# Tuning a minibinder against a DUF4351 domain-containing protein

Target, a DUF4351 domain-containing protein from Chroococcales (possibly one domain of it): MRTFYPMSNHLQYQRLSQSQQEKMSALSDALSSVLNYGEEGLLIAIQILNNEKGQMRLSAYDLLWEKLDDIGKKKLIKLLLKS

Starting minibinder, 72 residues: EEEEELEEELDEFFDRMLEKLAEKMKGMSEEEIDKVMEKHGHRIMTFMTRMARGELTIEEAEEELEELLEAL

Structure prediction before any mutation:
């Protein structure tokens, strides 16, 4: 049985390694920079995030979602689904 | 190790999720997609956030995805 079984009430993704935390910080900076360029910036953001794998990819998309306003969130989903 | 296998399963699920959502929305106009996102966008994002935080097993995530697809 492959379960992600928490032995406590703590969220397990919050225990990213130091290396993963540093990468998330770098991703946050890169995303903030490219999002200044409208839809083309969002396409680049998607490319950046799709270079990640597994938990990191999910966490990176969550980070991108938090940075976008409502209009940007709709554009993100439309771009992911059109490809 | 089991952690690496879980990471691969998360990637495969994420890719499947995007494929299934794209198939479901194939043929929708941009206006129809806008309405879906207004109605369901937060549910999609909450679902991804819970997966990213380890609050869902892959089996639970598959069940939630099927419920979402039926709601669309």
């Amino acid at each position: 049985m492959r379960t992600f079984y928490p032995m406590s009430n703590h969220l397990q993704y919050q225990r990213l390694s130091q290396s993963q935390q540093e990468k998330m910080s770098a991703l946050s900076d890169a995303l903030s920079s490219v999002l200044n360029y409208g839809e083309e910036g969002l396409l680049i953001a998607i490319q950046i995030l799709n270079n990640e794998k597994g938990q990191m990819r999910l966490s990176a998309y969550d980070l991108l979602w938090e940075k976008l306003d409502d209009i940007g969130k709709k554009k993100l989903i439309k771009l992911l689904l059109k490809s | 190790e089991e952690e690496e296998e879980l990471e691969e399963e998360l990637d495969e699920f994420f890719d499947r999720m995007l494929e299934k959502l794209a198939e479901k929305m194939k043929g929708m106009s941009e206006e129809e997609i806008d309405k879906v996102m207004e109605k369901h966008g937060h549910r999609i994002m909450t679902f991804m956030t819970r997966m990213a935080r380890g609050e869902l097993t892959i089996e639970e995530a598959e069940e939630e995805l099927e419920e979402l697809l039926e709601a669309l």

The site on the target is largely helical. It includes nonpolar Leu58, Ile77, Leu80 and Leu81, aromatic Tyr61 and Trp65, basic Arg57, Lys74 and Lys78, and acidic Asp62, beside a loop carrying Lys53 and Gly54. The binder meets it with two helices.

All structures and binding effects here, however plausible, are computed rather than measured. Each mutant is made from, and compared with, the working design, meaning the best binder so far.

## 1. E7D

Does E7D give the target a stronger partner than the starting design?

Yes, a stronger one is predicted, and Asp7 is carried forward. In the binder's first helix, Glu7 rests against the target's Gly54 and Gln55 and hydrogen-bonds to the Gln55 backbone. Aspartate keeps that bond and the Gly54 contact, while binder Ala52 loses its backbone bond to Gln55. The contacts alone do not explain the gain; perhaps the shorter side chain gives up less freedom on binding.

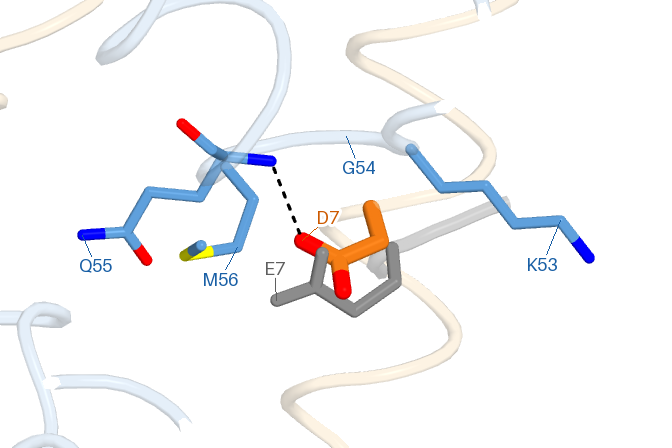
E7D near the target's Gly54 and Gln55, with the old side chain gray, the new one orange and target residues blue. Only one of the repeated predictions is pictured each time, with dashes for its possible hydrogen bonds; the text goes by what most predictions agree on, which may be fewer bonds.

## 2. L6I/D7E

How does L6I/D7E change affinity for the target?

It probably lowers it, so Leu6 and Asp7 stay. Neither side chain at position 6 holds a lasting target contact. Glu7 regains the target's Gln55 contact, the binder repositions, its Met48 reaches Tyr61, and its Ala52 bonds to Gln55 again. The decline despite these additions fits a preference for aspartate at 7, though L6I may contribute.

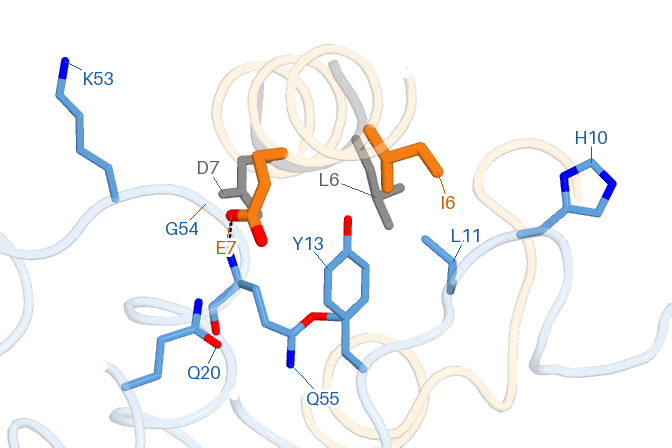
L6I/D7E with target residues including Lys53, Gly54 and Gln55.

## 3. L10Q

After L10Q, does the binder bind the target more or less avidly?

Less avidly, the prediction suggests, and Leu10 is retained. This first-helix leucine nestles against the target's Gly54, Gln55 and Leu58. The glutamine mutant cannot be placed reliably, so its contacts are unknown. A polar amide is presumably a poor cover for the greasy Leu58.

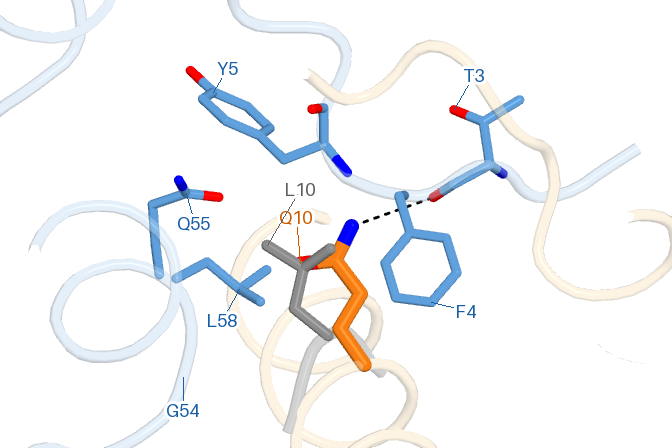
L10Q with target residues including Gly54, Gln55 and Leu58.

## 4. L10E

In what direction, if any, would L10E move binding?

Sharply downward in the model, so Leu10 stays. Again no dependable binding arrangement emerges. Glutamate replaces leucine's nonpolar contact with the target's Leu58 by a charge, and charges are costlier to strip of water than amides, which may explain why it fares worse than glutamine.

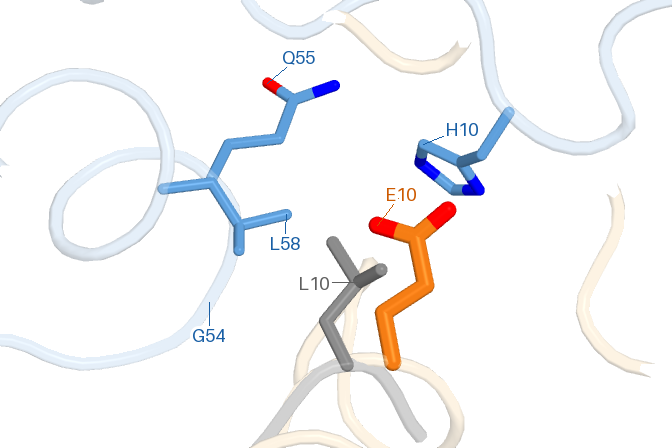
L10E with the target's Gly54, Gln55 and Leu58.

## 5. M37L/M48V

Does M37L/M48V give the target a stronger partner than the working design?

Yes, by prediction, and both second-helix substitutions are kept. Met37 touches only the target's Ile77, whereas Leu37 also lies against Lys74 and Lys78. Val48 grazes the target's Leu58, where Met48 had no lasting contact. Binder Glu38 gains a salt bridge to Lys74, and the Ala52 bond to Gln55 returns. Branched leucine may fit well between Ile77 and the lysines' hydrocarbon stems, but neither substitution can claim the gain alone.

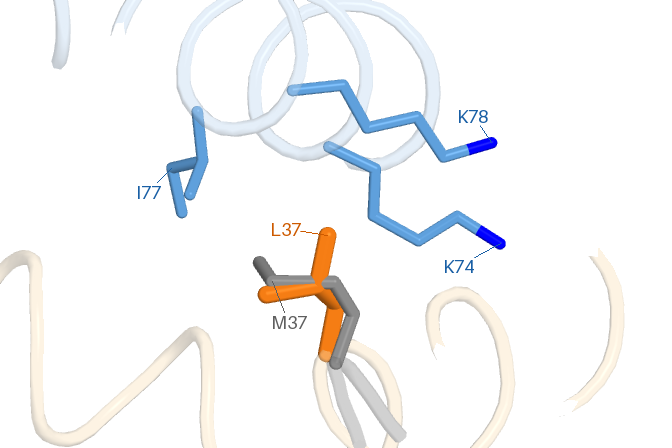
M37L with the target's Lys74, Ile77 and Lys78.

## 6. D11I

How does D11I change affinity?

It is expected to lower it greatly, and Asp11 remains. From the first helix, Asp11 touches the target's Lys53, hydrogen-bonds to the Gly54 backbone and forms a salt bridge with Arg57. Isoleucine's side chain can make neither polar interaction, a likely reason why the mutant has no trustworthy placement on the target.

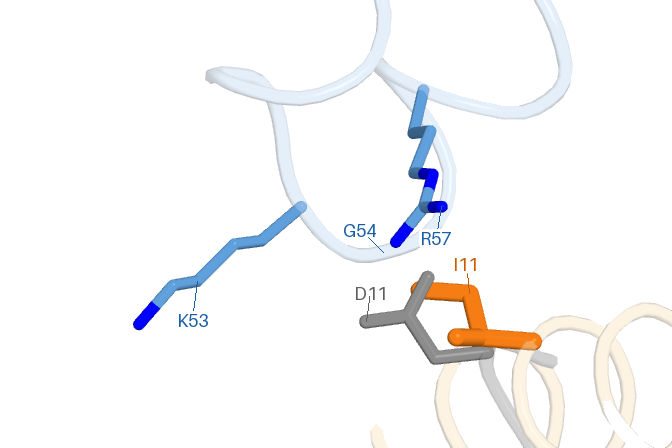
D11I with the target's Lys53, Gly54 and Arg57.

## 7. D11S

With D11S, is the target bound more or less avidly?

Less avidly, the model indicates, so Asp11 stays. Serine preserves the hydrogen bond to the target's Gly54 backbone but gives up the Lys53 contact and the Arg57 salt bridge. Its milder setback than isoleucine's suggests that a small hydroxyl does part of aspartate's job.

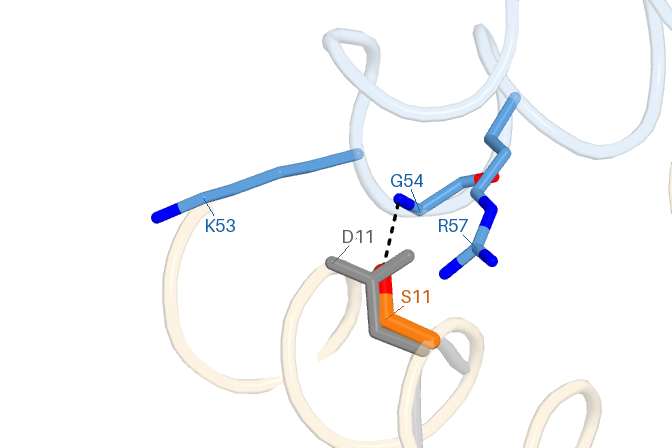
D11S with the target's Lys53, Gly54 and Arg57, the old binder overlaid on the new pose.

## 8. L6F/D11E

Which way, if any, would L6F/D11E move binding?

Steeply downward, as computed, and neither is kept. Phe6 reaches the target's Gln12, which Leu6 does not, and Glu11 retains aspartate's interactions with Lys53, Gly54 and Arg57. Binder Leu10 loses touch with Gly54, which hardly accounts for so large a drop. The longer acid or the bulky ring may crowd the site, but their effects cannot be separated.

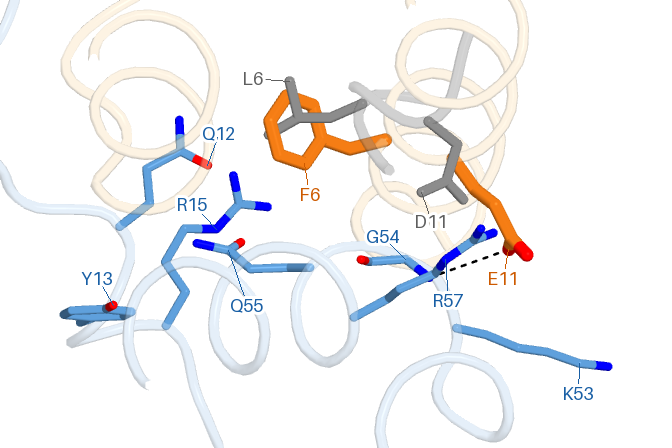
L6F/D11E with target residues including Gln12, Lys53, Gly54 and Arg57.

## 9. T46G

Does T46G make the binder a stronger partner?

Yes, in the prediction, and Gly46 joins the working design. Neither residue at this second-helix position keeps contact with the target. Elsewhere, binder Val48 settles against the target's Leu58 while Phe14 leaves it. Glycine usually destabilizes helices, so the gain is surprising; it may let this helix seat differently.

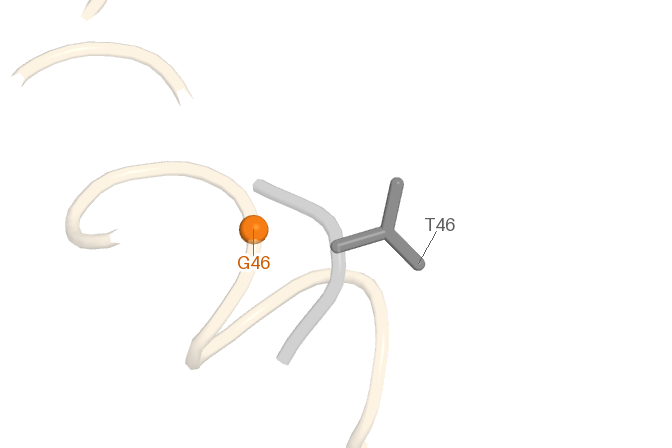
T46G, with no target residue near enough to draw.

## 10. I33L

What does I33L do to affinity?

It probably leaves it unchanged, and Ile33 stays. Both isomers lie against the target's Lys78 from the second helix, suggesting that this contact is indifferent to where the side chain branches.

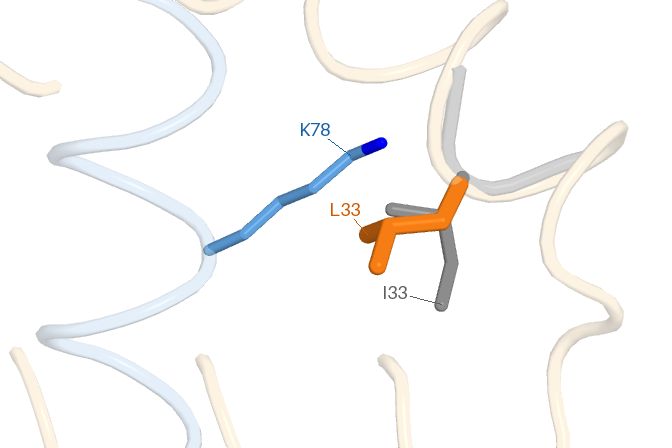
I33L with the target's Lys78.

## 11. E1S/G54S

After E1S/G54S, does the binder hold the target more or less avidly?

More avidly, the model suggests, and both are carried forward. Position 1, at the binder's tip, has no lasting target contact either way. The binder's own Gly54, in a loop, brushes the target's Gln12; serine also brushes Tyr13 and Gln14. Binder Ala22 loses contact with the target's Leu81. These faint changes neither explain the gain nor show which substitution supplies it.

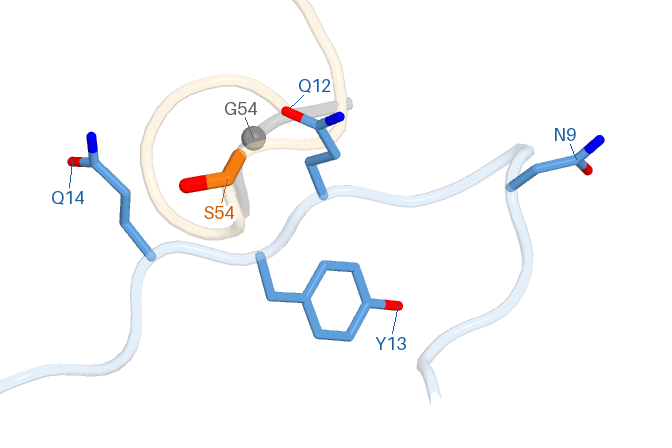
Binder G54S with the target's Gln12, Tyr13 and Gln14.

## 12. A52G

In what direction, if any, would A52G move binding?

Predicted binding stays put, and Ala52 remains. Late in the second helix, alanine touches the target's Leu58 and Ser59 and bonds through its backbone to Gln55. Glycine trades the nonpolar contacts for an added backbone bond to Ser59. Binder Val48, Thr49 and Arg53 also settle against the target's Tyr61, Trp65 and Asp62, respectively. Gains and losses may simply cancel.

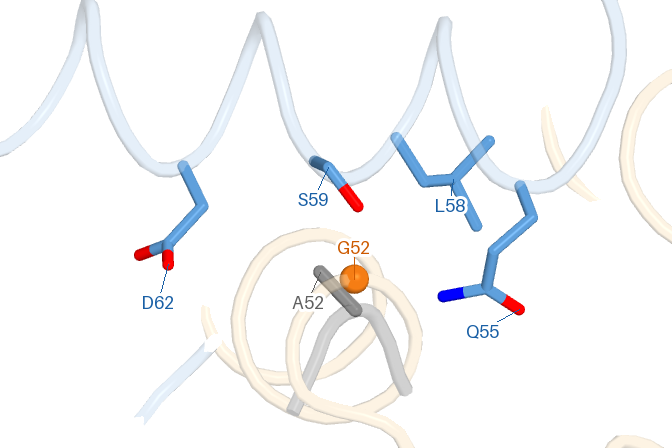
A52G with the target's Gln55, Leu58 and Ser59.

## 13. L37D/R53D

Does L37D/R53D give the target a stronger partner?

No, a far weaker one is predicted, and both are dropped. Asp37 loses the target's Lys78 and, though still touching Lys74, sets a charge against nonpolar Ile77. Binder Arg53, in the second helix, forms salt bridges with the target's Asp62 and Glu66. Asp53 instead brings a like charge near Asp62, while hydrogen-bonding to the target's Gln12 and, through its backbone, Arg15. Binder Ile44 gains the Ile77 contact as Met45 moves to Tyr61. Either charge mismatch could drive the loss.

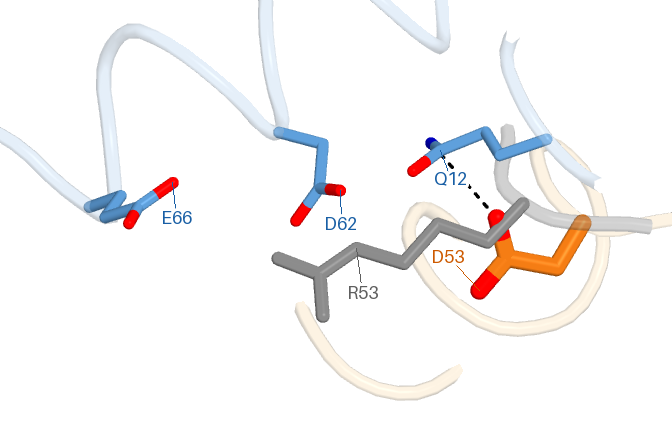
R53D with the target's Gln12, Asp62 and Glu66.

## 14. T49S/A52G

How does T49S/A52G change affinity?

It probably makes no difference, so neither is kept. In the second helix, Ser49 retains threonine's contact with the target's Asp62 and adds a hydrogen bond. Gly52 again exchanges its nonpolar contacts for a backbone bond to Ser59. Binder Phe14 regains the target's Leu58, and Ser54 bonds to Gln55. Extra hydrogen bonds may earn little when they merely replace bonds to water.

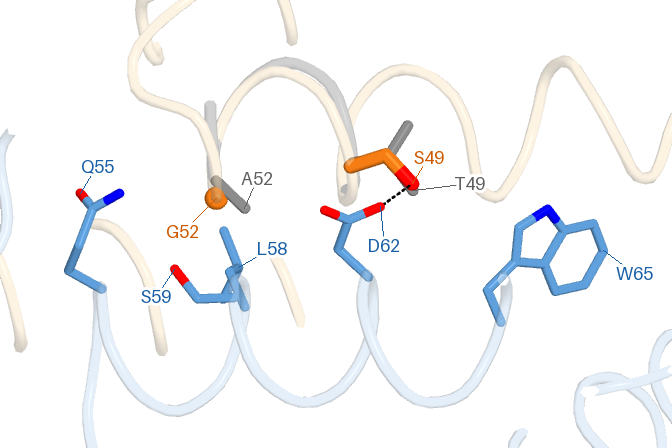
T49S/A52G with the target's Gln55, Leu58, Ser59 and Asp62.

## 15. T49S

After T49S alone, is binding more or less avid?

Apparently neither; modelled binding looks unchanged, and Thr49 stays. Serine hydrogen-bonds to the target's Asp62 but lacks threonine's snug contact with it. Either small hydroxyl residue seems to suit this spot.

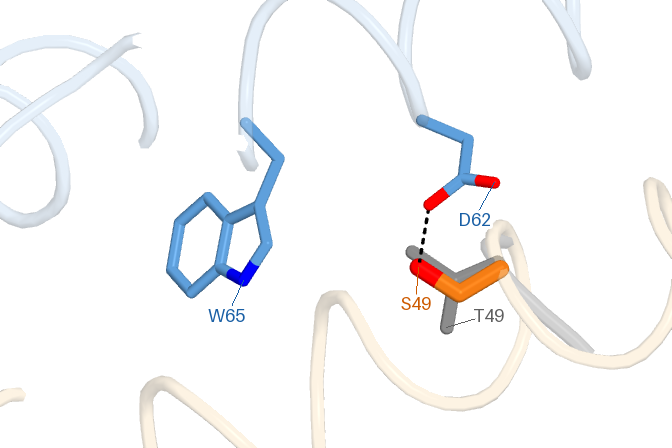
T49S with the target's Asp62 and Trp65.

## 16. L72I

Which way, if any, would L72I move binding?

Neither way, by prediction, and Leu72 remains. This is the binder's last residue, and neither isomer makes lasting contact with the target, so the swap presumably has little to act on.

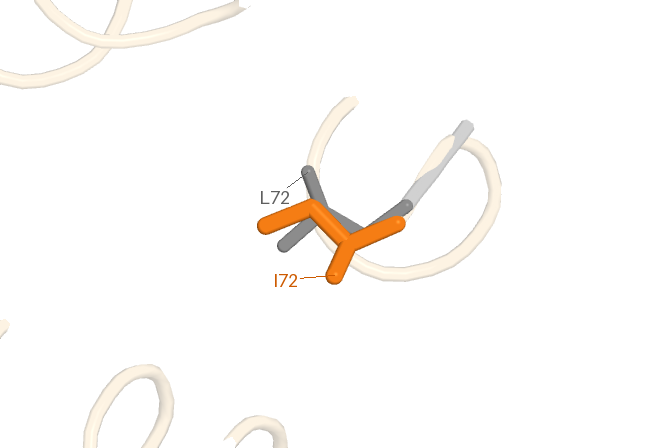
L72I, with no target residue close enough to show.

## 17. E38Q

Does E38Q give the target a stronger partner?

No, an equivalent one is predicted, so Glu38 stays. Its second-helix salt bridge to the target's Lys74 becomes a hydrogen bond, while binder Leu6 and Thr49 gain contacts with the target's Arg15 and Trp65, respectively. A neutral polar partner appears sufficient for Lys74.

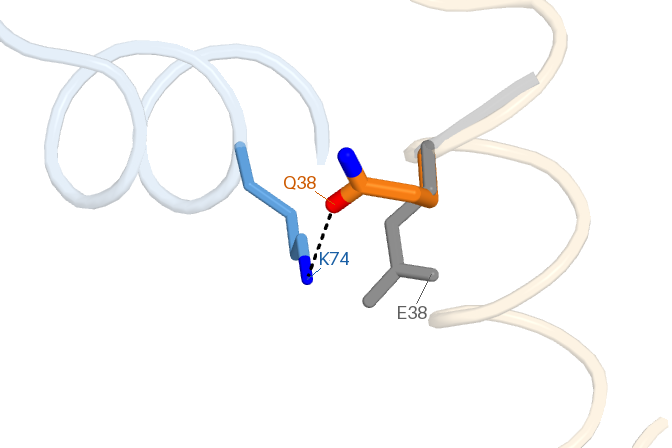
E38Q with the target's Lys74.

## 18. E3T

How does E3T change affinity?

It probably leaves it unchanged, and Glu3 is retained. Near the start of the first helix, glutamate only skims the target's Gln20, and threonine makes no lasting contact. So slight a touch evidently matters little.

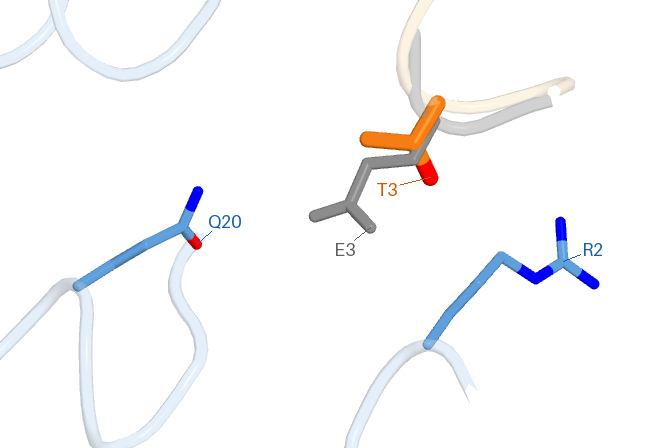
E3T with the target's Arg2 and Gln20.

## The final design and what the target wants

The best design overall is mutant 11, which carries E1S/E7D/M37L/T46G/M48V/G54S. It is predicted to bind far better than the starting design, with a confidently modelled interface.

Final sequence: SEEEELDEELDEFFDRMLEKLAEKMKGMSEEEIDKVLEKHGHRIMGFVTRMARSELTIEEAEEELEELLEAL

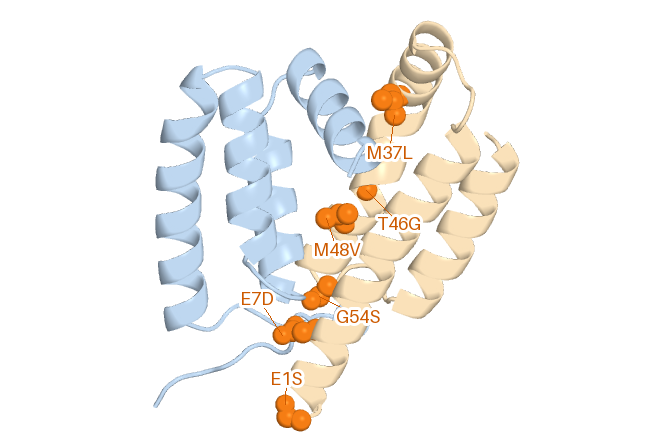
The final complex, with the target pale blue, the binder pale orange and side chains that differ from the start as orange spheres.

On the binder's first helix, the predictions favor aspartate at 7 and 11, hydrogen-bonding to the target's backbone at Gln55 and Gly54, with Asp11 also pairing with Arg57. Between them they favor nonpolar Leu10 against the target's Leu58. Binder Phe14, Asp15, Leu18 and Met25 extend this face across the target's Arg57, Tyr61, Leu80 and Leu81, though none is varied here.

On the second helix, they favor nonpolar Leu37 against the target's Ile77 and Val48 against Leu58, with positive Arg53 facing Asp62 and Glu66, although these are tested only in paired substitutions. Binder Glu30, Asp34 and Glu38 complement the target's Lys78 and Lys74, while His42 and Met45 cover Trp65. Gly46 and the Ser1/Ser54 pair are also favored, for less obvious reasons. Positions 3, 33, 38, 49, 52 and 72 tolerate the substitutions tried.

The predictions disfavor a polar or charged residue at 10, loss of the acid at 11, phenylalanine at 6 combined with glutamate at 11, and aspartates at 37 and 53 together. They favor side chains matched to the local surface in size, polarity and charge, and added contacts alone do not reliably improve predicted binding.